# Editing a nanobody against a CdiI immunity protein domain

The surface covered by this nanobody was a mostly helical patch, edged by loops, where acidic side chains lay among hydrophobic ones. It belonged to a CdiI immunity protein domain-containing protein from Candidatus Jorgensenbacteria. Every structure and every effect on binding described here came from computation, with nothing measured in an experiment.

Target sequence: MESLIDFLKEMGLSPDMVDFYQDFFETIPWKNAETRQKTIGDFIMTLKQILEIKPKSELKELLEIKARGLESFVLGDLDNYKKAINDFLNFLKNHTA

Starting nanobody: QVQLQESGGGLVQPGGSLRLSCAASGDVFSITSVGWYRQSPGKQRELVATIYSNGAKLHVYSVKGRFTISRENAKNAWYLQMNSLKPEDTGVYYCHARTPSGGRSWGQGTQVTVSS

A model of the two together, with the target as the first chain:
Amino acid sequence: MESLIDFLKEMGLSPDMVDFYQDFFETIPWKNAETRQKTIGDFIMTLKQILEIKPKSELKELLEIKARGLESFVLGDLDNYKKAINDFLNFLKNHTA
Amino acid sequence: QVQLQESGGGLVQPGGSLRLSCAASGDVFSITSVGWYRQSPGKQRELVATIYSNGAKLHVYSVKGRFTISRENAKNAWYLQMNSLKPEDTGVYYCHARTPSGGRSWGQGTQVTVSS
């Protein structure tokens, strides 16, 4: 969690959006701490990979605009949130702000 | 330097509804998010729902579809509409505000009791 917060702050996200991503991952009913750590780590690594093909300012804007999209994707159980996270990351990779 | 006051709690039967209100005063323009937390007997305080300054919302899975957080900017007020209430929703509900400097403000809490 702390590495995600640090990464988003370095990206220049507004404080309310840093809070959103922290709360989003904290609300997930994780099976265990290891799964939580791996999922958050993979999320950060995927964002770093997207930065190889997309300007930092564009990814920042997408992260802030599409936060509402994560709310709408999160349904039901653990499998639903994994799909929502993956769909969200694919959107960030393939779209412009 | 944000003060919060909750209201709207009470005793309700299972399946009933309640609307909690949170009124803010003081440095209200610095608020980045407002959330509702609850504390059930013998448990730690837990997040229920949060609304962010850009309008984004989060609800925990156990209340999604039943509870809705909202805000009224003109009144510096936030609401938690609670429908289809269950006995496990019983607890003290707190309003919580965050600011950019990392400041956190809590209301005094309002009791919600759902009993058959």

Residues are numbered sequentially along each chain, without an antibody numbering scheme. One helical stretch of the target presented D16, M17, D19, F20, D23, F24 and T27, and another presented E64, A67, R68 and E71. The nanobody met them mainly through CDR2, with additional contacts from CDR1, CDR3 and the framework. All edits were made in the nanobody, and each mutant was compared with the template, the best design up to that point.

1. T32F/T50S/L58V/R98E was predicted to be severely damaging, and the model found no reliable way to dock it. In the template, the nanobody's L58 lay against target F20, D23 and F24, while R98 in CDR3 formed salt bridges with target D19 and D23. Valine offered less reach, and glutamate would have brought a negative charge to those aspartates. Both were plausible liabilities, but the blame could not be divided among the four edits.

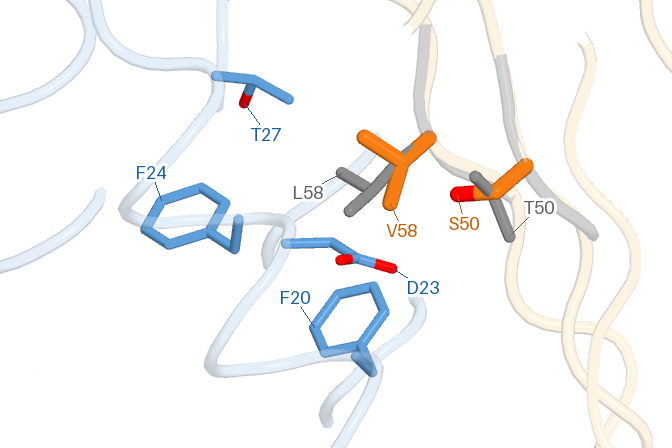
L58V and T50S overlaid on the template's pose near target F20, D23, F24 and T27, with old side chains in gray, new ones in orange and target residues in blue. Only one of the repeated predictions is pictured each time, with dashes for its possible hydrogen bonds; the text goes by what most predictions agree on, which may be fewer bonds.

2. Y52D made the nanobody far less likely to bind, by the model. This CDR2 tyrosine had rested against target D16, M17, D19 and F20 and hydrogen-bonded to D23, whereas the mutant had no dependable placement. Aspartate probably failed on both shape and charge, removing a broad ring and adding an acid to an already acidic patch.

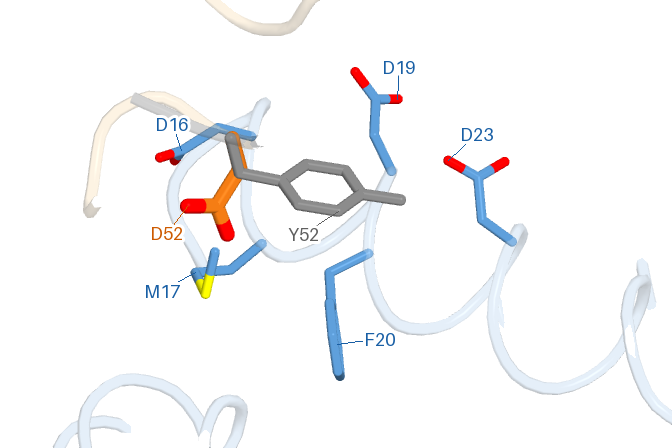
Y52D overlaid on the template's pose beside target D16, M17, D19, F20 and D23.

3. With Y52N/N54L/A56Y/H59N, the modelled interface deteriorated sharply, leaving no trustworthy complex. All four edits fell in CDR2, where N54 had touched target M17, A56 had touched F20 and H59 had only brushed E71. Losing the Y52 ring again was a likely contributor, though a bulky tyrosine at 56 may also have crowded the site.

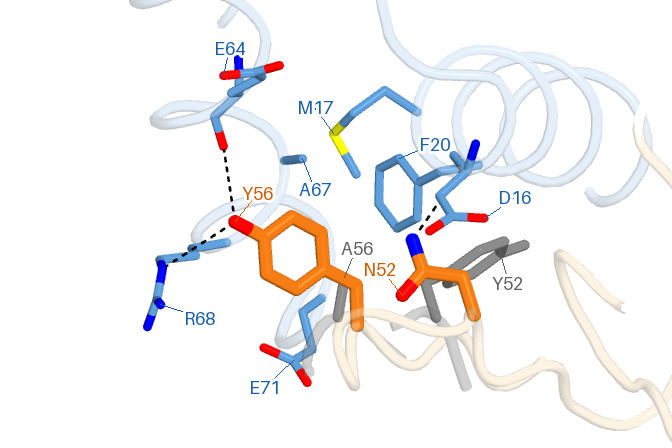
A56Y and Y52N with target D16, M17, F20, E64, A67, R68 and E71.

4. A56I was predicted to be tolerated, with essentially no change. Alanine had reached only target F20, while isoleucine also met M17, A67, R68 and E71. However, the nanobody's Y52 and N54 lost their contact with target M17, and its L58 lost F24. The gains and losses may have cancelled, and the template stayed as it was.

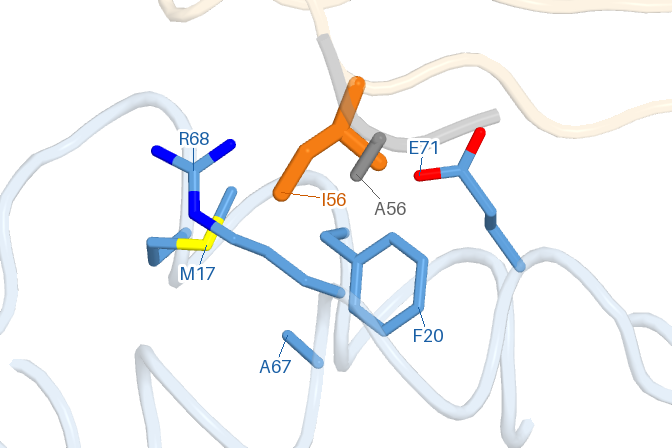
A56I among target M17, F20, A67, R68 and E71.

5. A56I/K57P/P100R was predicted to bind much more tightly and became the template. I56 nestled against target F20 and R68, and the nanobody's S53 added a backbone hydrogen bond to target D16, although some contacts with D16 and M17 were lost. P57 only grazed target F20 and E71, and R100 in CDR3 found no lasting partner. Since A56I alone had been neutral, the gain apparently needed one or both of the other edits. Proline may have stiffened CDR2 in a useful shape, but the contacts did not establish this.

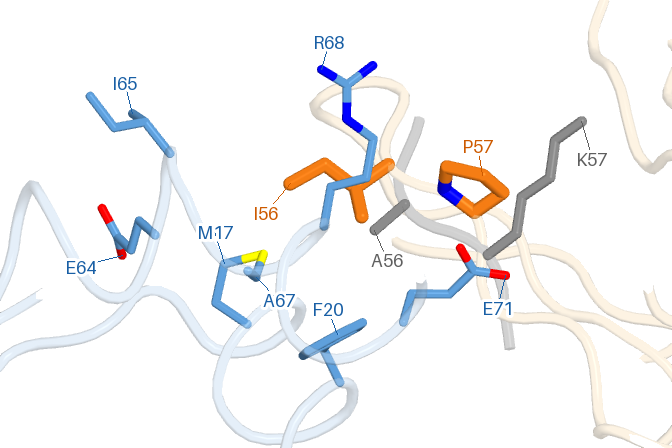
A56I and K57P near target M17, F20, E64, A67, R68 and E71.

6. S53R/N54Y/L58W/R98L was far less likely to bind, by the model, and could not be positioned with confidence. The edits removed the S53 side-chain hydrogen bond to target D16 and the R98 salt bridges to target D19 and D23. They also put tryptophan where leucine had fitted against target F20 and F24. Lost polar contacts and added bulk could each have contributed.

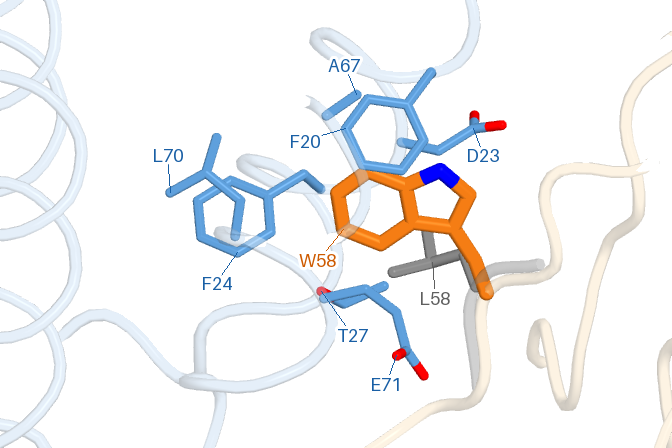
L58W overlaid on the template's pose near target F20, D23, F24, T27 and E71.

7. The modelled interface deteriorated greatly with T32S/N54D/P57M. S32 in CDR1 came into closer contact with target D16, and the M57 backbone hydrogen-bonded to target E71. But D54 placed a negative charge close to that same D16, where asparagine had been neutral. Repulsion was a reasonable suspect, as was the loss of the proline.

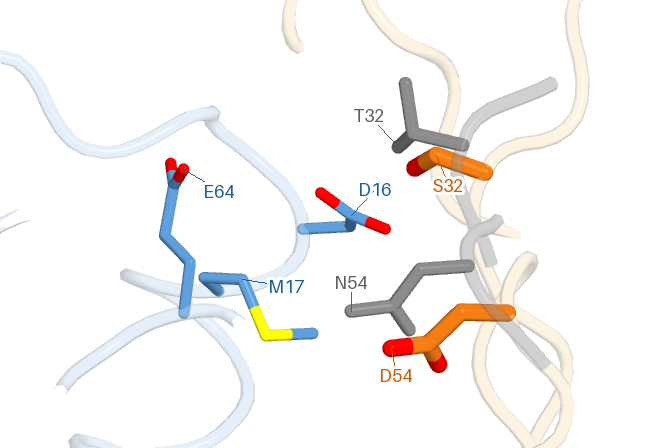
N54D and T32S beside target D16, M17 and E64.

8. I56S was predicted to be strongly damaging. Isoleucine had sat against target F20 and R68, whereas serine merely skimmed A67 and R68. The nanobody's Y52 and N54 regained target M17, and N54 bonded to the backbone of target E64, without making up the difference. In this template, position 56 appeared to need a nonpolar side chain that could reach the phenylalanine.

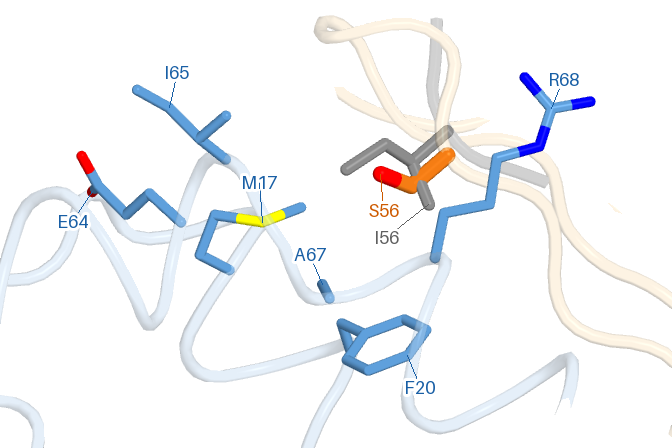
I56S near target M17, F20, E64, A67 and R68.

9. R98N was predicted to bind much more weakly. Arginine had formed salt bridges with target D19 and D23, and the shorter, neutral asparagine kept no consistent contact. The likely cost was leaving those acids without a nearby positive charge.

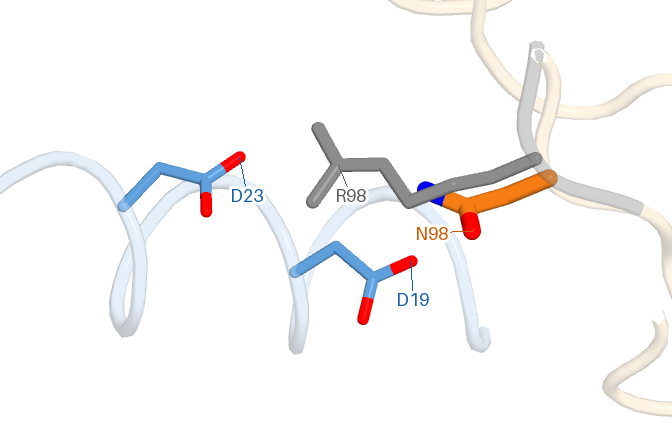
R98N opposite target D19 and D23.

10. T32S/T50K/R98N/G103A was predicted to be advantageous and became the template. N98 again stayed clear of the target, but K50 in CDR2 formed a salt bridge with target D23, which threonine had scarcely reached. S32 only brushed target D16, and A103 made no persistent contact. Elsewhere, the nanobody's N54 bonded to the backbone of target E64, and framework Y61 gained target P29 and Y81. The other edits together more than offset R98N, plausibly because lysine supplied the missing charge from a new position, though T50K was not tested alone.

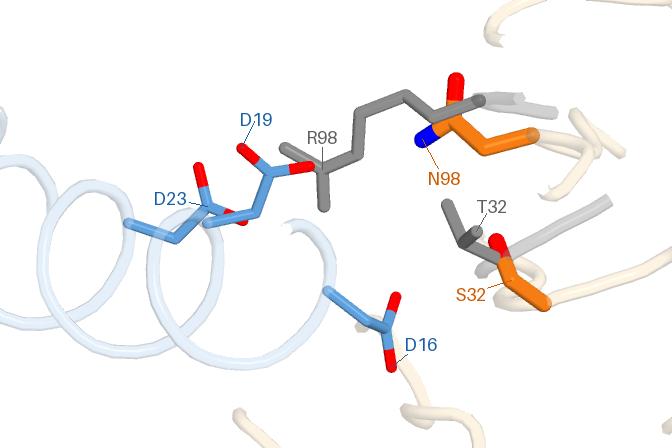
R98N and T32S with target D16, D19 and D23.

11. With N54G/P57R/L58G, the modelled interface deteriorated substantially. The nanobody shifted on the target, and glycine at 58 gave up the leucine's contacts with target F20, D23 and F24. The backbones of R57 and H59 bonded to the target backbone around F73 and L75, but hydrogen bonds from the nanobody's G55 to target R68 and from H59 to target E71 disappeared. The new backbone pairing seemed a poor exchange for the old fit.

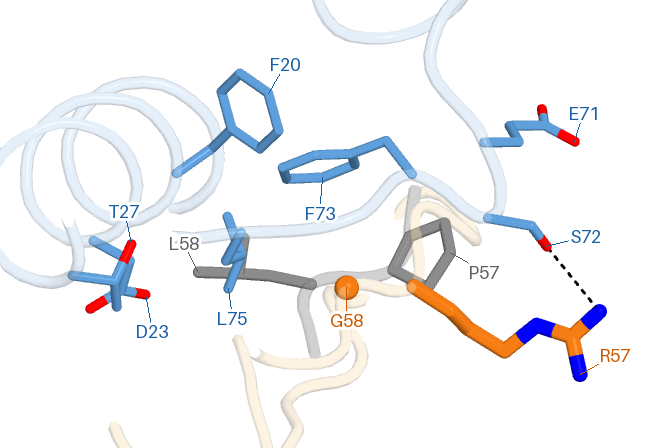
P57R and L58G near target F20, D23, E71, F73 and L75.

12. N54W/G55Q/L58M was predicted to be highly damaging, with no convincing bound arrangement. N54 had hydrogen-bonded to the backbone of target E64, the G55 backbone to target R68, and L58 had covered target F20 and F24. Tryptophan may have been too large, or methionine a poorer fit than leucine, but the individual effects were unresolved.

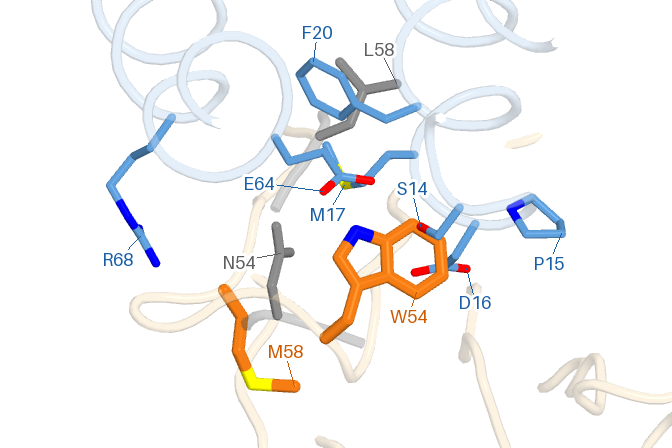
L58M and N54W overlaid on the template's pose near target S14, D16, M17, F20, E64 and R68.

13. Y52Q/I56V/H59F/N98R left the nanobody much less likely to bind, by the model, and its placement was uncertain. Glutamine removed the ring beside target D19 and F20, valine trimmed the side chain facing target A67 and R68, and phenylalanine could not reproduce the H59 side-chain hydrogen bond to target E71. Restoring arginine at 98 did not rescue the combination.

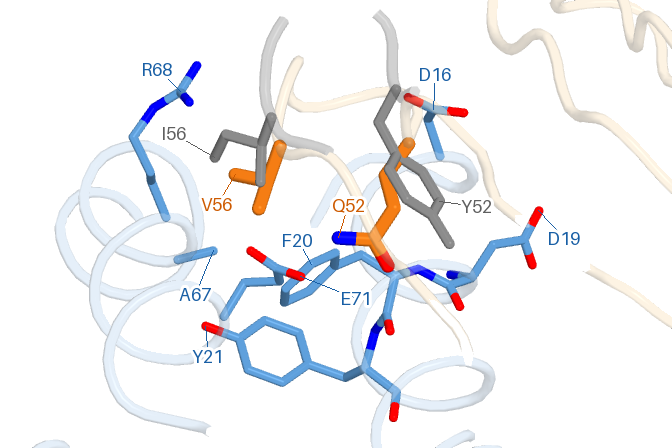
Y52Q and I56V overlaid on the template's pose near target D16, D19, F20, A67, R68 and E71.

14. G55I was predicted to bind more tightly and was carried forward as the template. Position 55 kept its backbone hydrogen bond to target R68, and the changes appeared elsewhere. The nanobody's S32 gained a hydrogen bond to target D16, while its L47 and Y52 settled against target D23. Meanwhile, Y52 and S53 lost contacts with D16, and the K50 salt bridge vanished, so that bridge was apparently dispensable in this setting. Isoleucine may have adjusted how the loop sat, but its own contacts did not explain the gain.

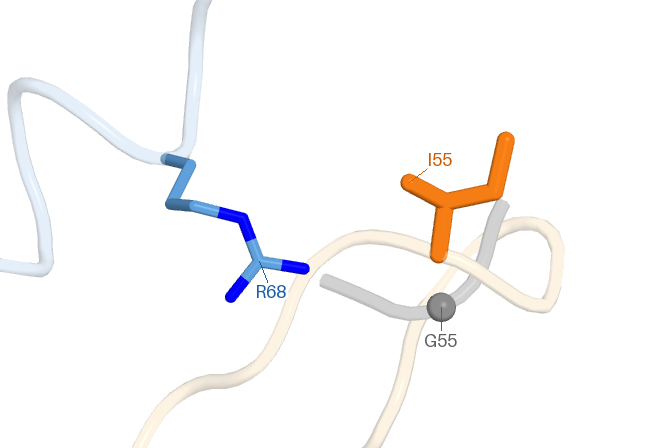
G55I beside target R68.

15. L58E was predicted to be severely damaging, and no credible complex emerged. Leucine had lain against target F20, F24, D23 and E71. A glutamate there would have covered aromatic rings with a charged group while sitting near other acids, which probably made it doubly unsuitable.

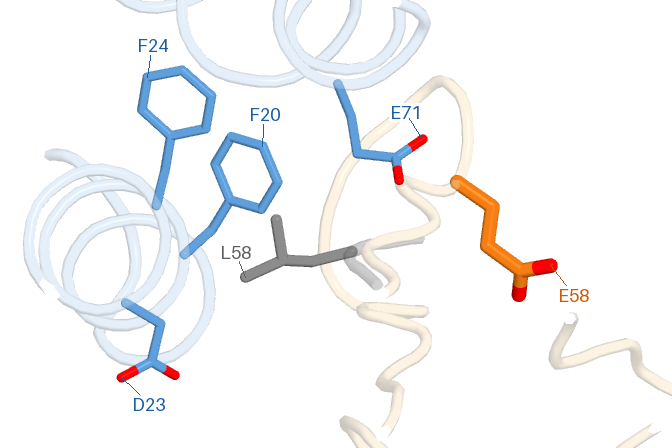
L58E overlaid on the template's pose among target F20, D23, F24 and E71.

16. With S53H, the modelled interface deteriorated. Serine had made only glancing contact with target S14, D16 and M17, whereas histidine hydrogen-bonded to S14 and pressed against D16 and M17. These added contacts did not account for the decline, although fitting a larger ring at this edge may have carried a cost.

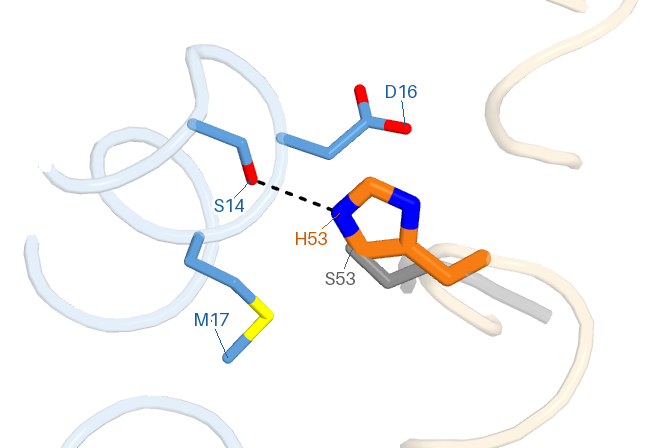
S53H next to target S14, D16 and M17.

17. F29S/I56A/P57I was predicted to bind more weakly. Position 29 in CDR1 stayed away from the target before and after. Alanine at 56 retained target F20 but gave up M17, A67 and R68. I57 traded the proline's contact with target R68 for a backbone hydrogen bond to E71, and the nanobody's L58 lost its hold on that glutamate. Thinner packing between the target helices was a plausible cause.

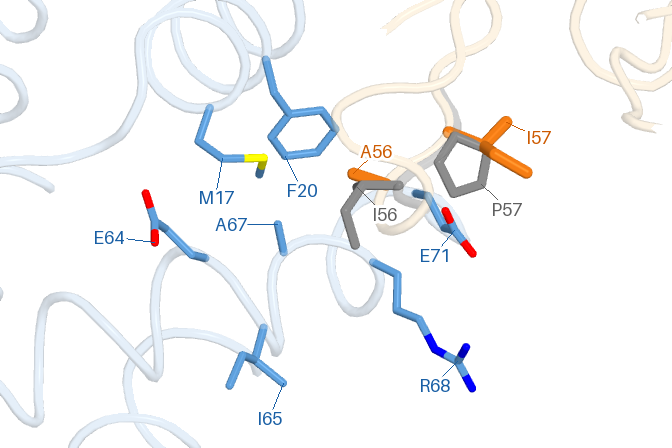
I56A and P57I near target M17, F20, E64, A67, R68 and E71.

18. S32T/I56A/P57K was far less likely to bind, by the model. These edits restored three starting residues. T32 lost the hydrogen bond to target D16, A56 no longer reached target M17 or A67, and K57 only grazed target F20 and E71. The bond from the I55 backbone to target R68 also went, and the return of the K50 salt bridge did not compensate. This fitted the idea that I56 and P57 worked together, without isolating either.

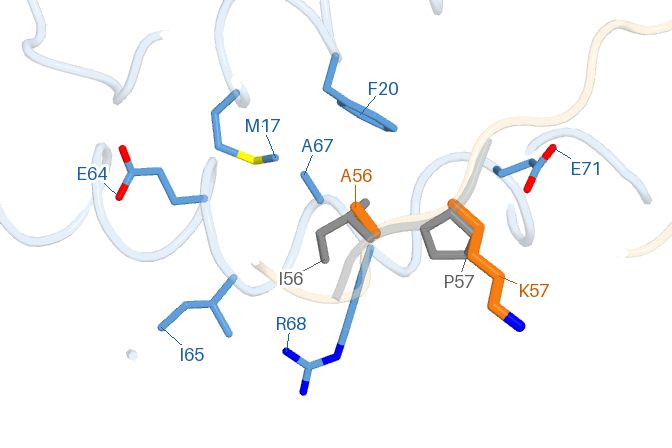
I56A and P57K near target M17, F20, E64, A67, R68 and E71.

19. S32Y/I55Y/P57D/L58I was predicted to be very damaging, and the model could not settle on a binding mode. Tyrosines replaced the small hydrogen-bonding serine at target D16 and the isoleucine beside target R68. Aspartate added negative charge near target E71, and isoleucine moved the side-chain branch at the position facing target F20 and F24. Any of these could have disturbed the fit.

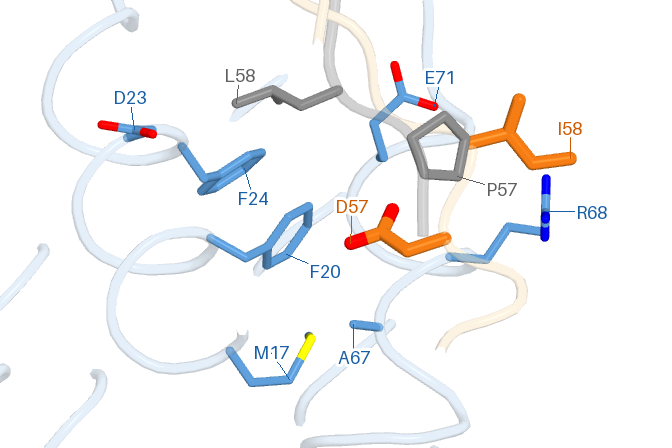
L58I and P57D overlaid on the template's pose near target F20, D23, F24, R68 and E71.

The best design overall was mutant 14, which carried T32S/T50K/G55I/A56I/K57P/R98N/P100R/G103A relative to the start. It was predicted to bind much more tightly than the starting nanobody, and its modelled interface was a confident one.

Final nanobody: QVQLQESGGGLVQPGGSLRLSCAASGDVFSISSVGWYRQSPGKQRELVAKIYSNIIPLHVYSVKGRFTISRENAKNAWYLQMNSLKPEDTGVYYCHANTRSGARSWGQGTQVTVSS

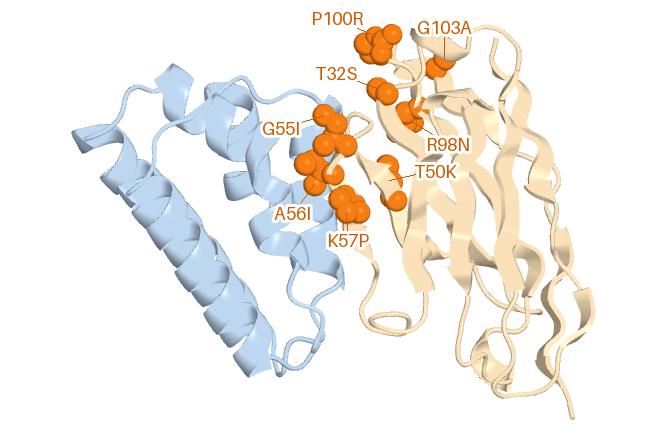
The final complex, with the target in pale blue, the nanobody in pale orange and side chains that differ from the start as orange spheres.

The predictions favored a CDR2 that covered the target's hydrophobic residues around F20 with well-fitted side chains. That meant tyrosine at nanobody position 52, hydrogen-bonded to target D23, and leucine at 58, against target F20 and F24. Every mutant that replaced either fared far worse, though most carried other edits too. Isoleucine at 56 reached target M17, F20, A67 and R68 and was favored in the company of P57, while isoleucine at 55 helped for less obvious reasons.

Around that core, the favored design placed the nanobody's S32 at target D16 and H59 at target E71 as hydrogen-bonding partners, and kept S53 small. Framework residues L47, V60, Y61 and K64 extended the contact over target D23, T27, P29 and the V74 to G76 loop. A positive side chain near target D19 and D23 appeared useful, since R98 was successfully replaced only in a mutant that also gained K50, but the final design held no steady salt bridge there.

Above all, the predictions argued against acidic side chains at nanobody positions 52 and 58, and less directly at 54, 57 and 98. They also discouraged shrinking I56 once the loop around it had changed, or adding bulk at 53, even where it brought new contacts.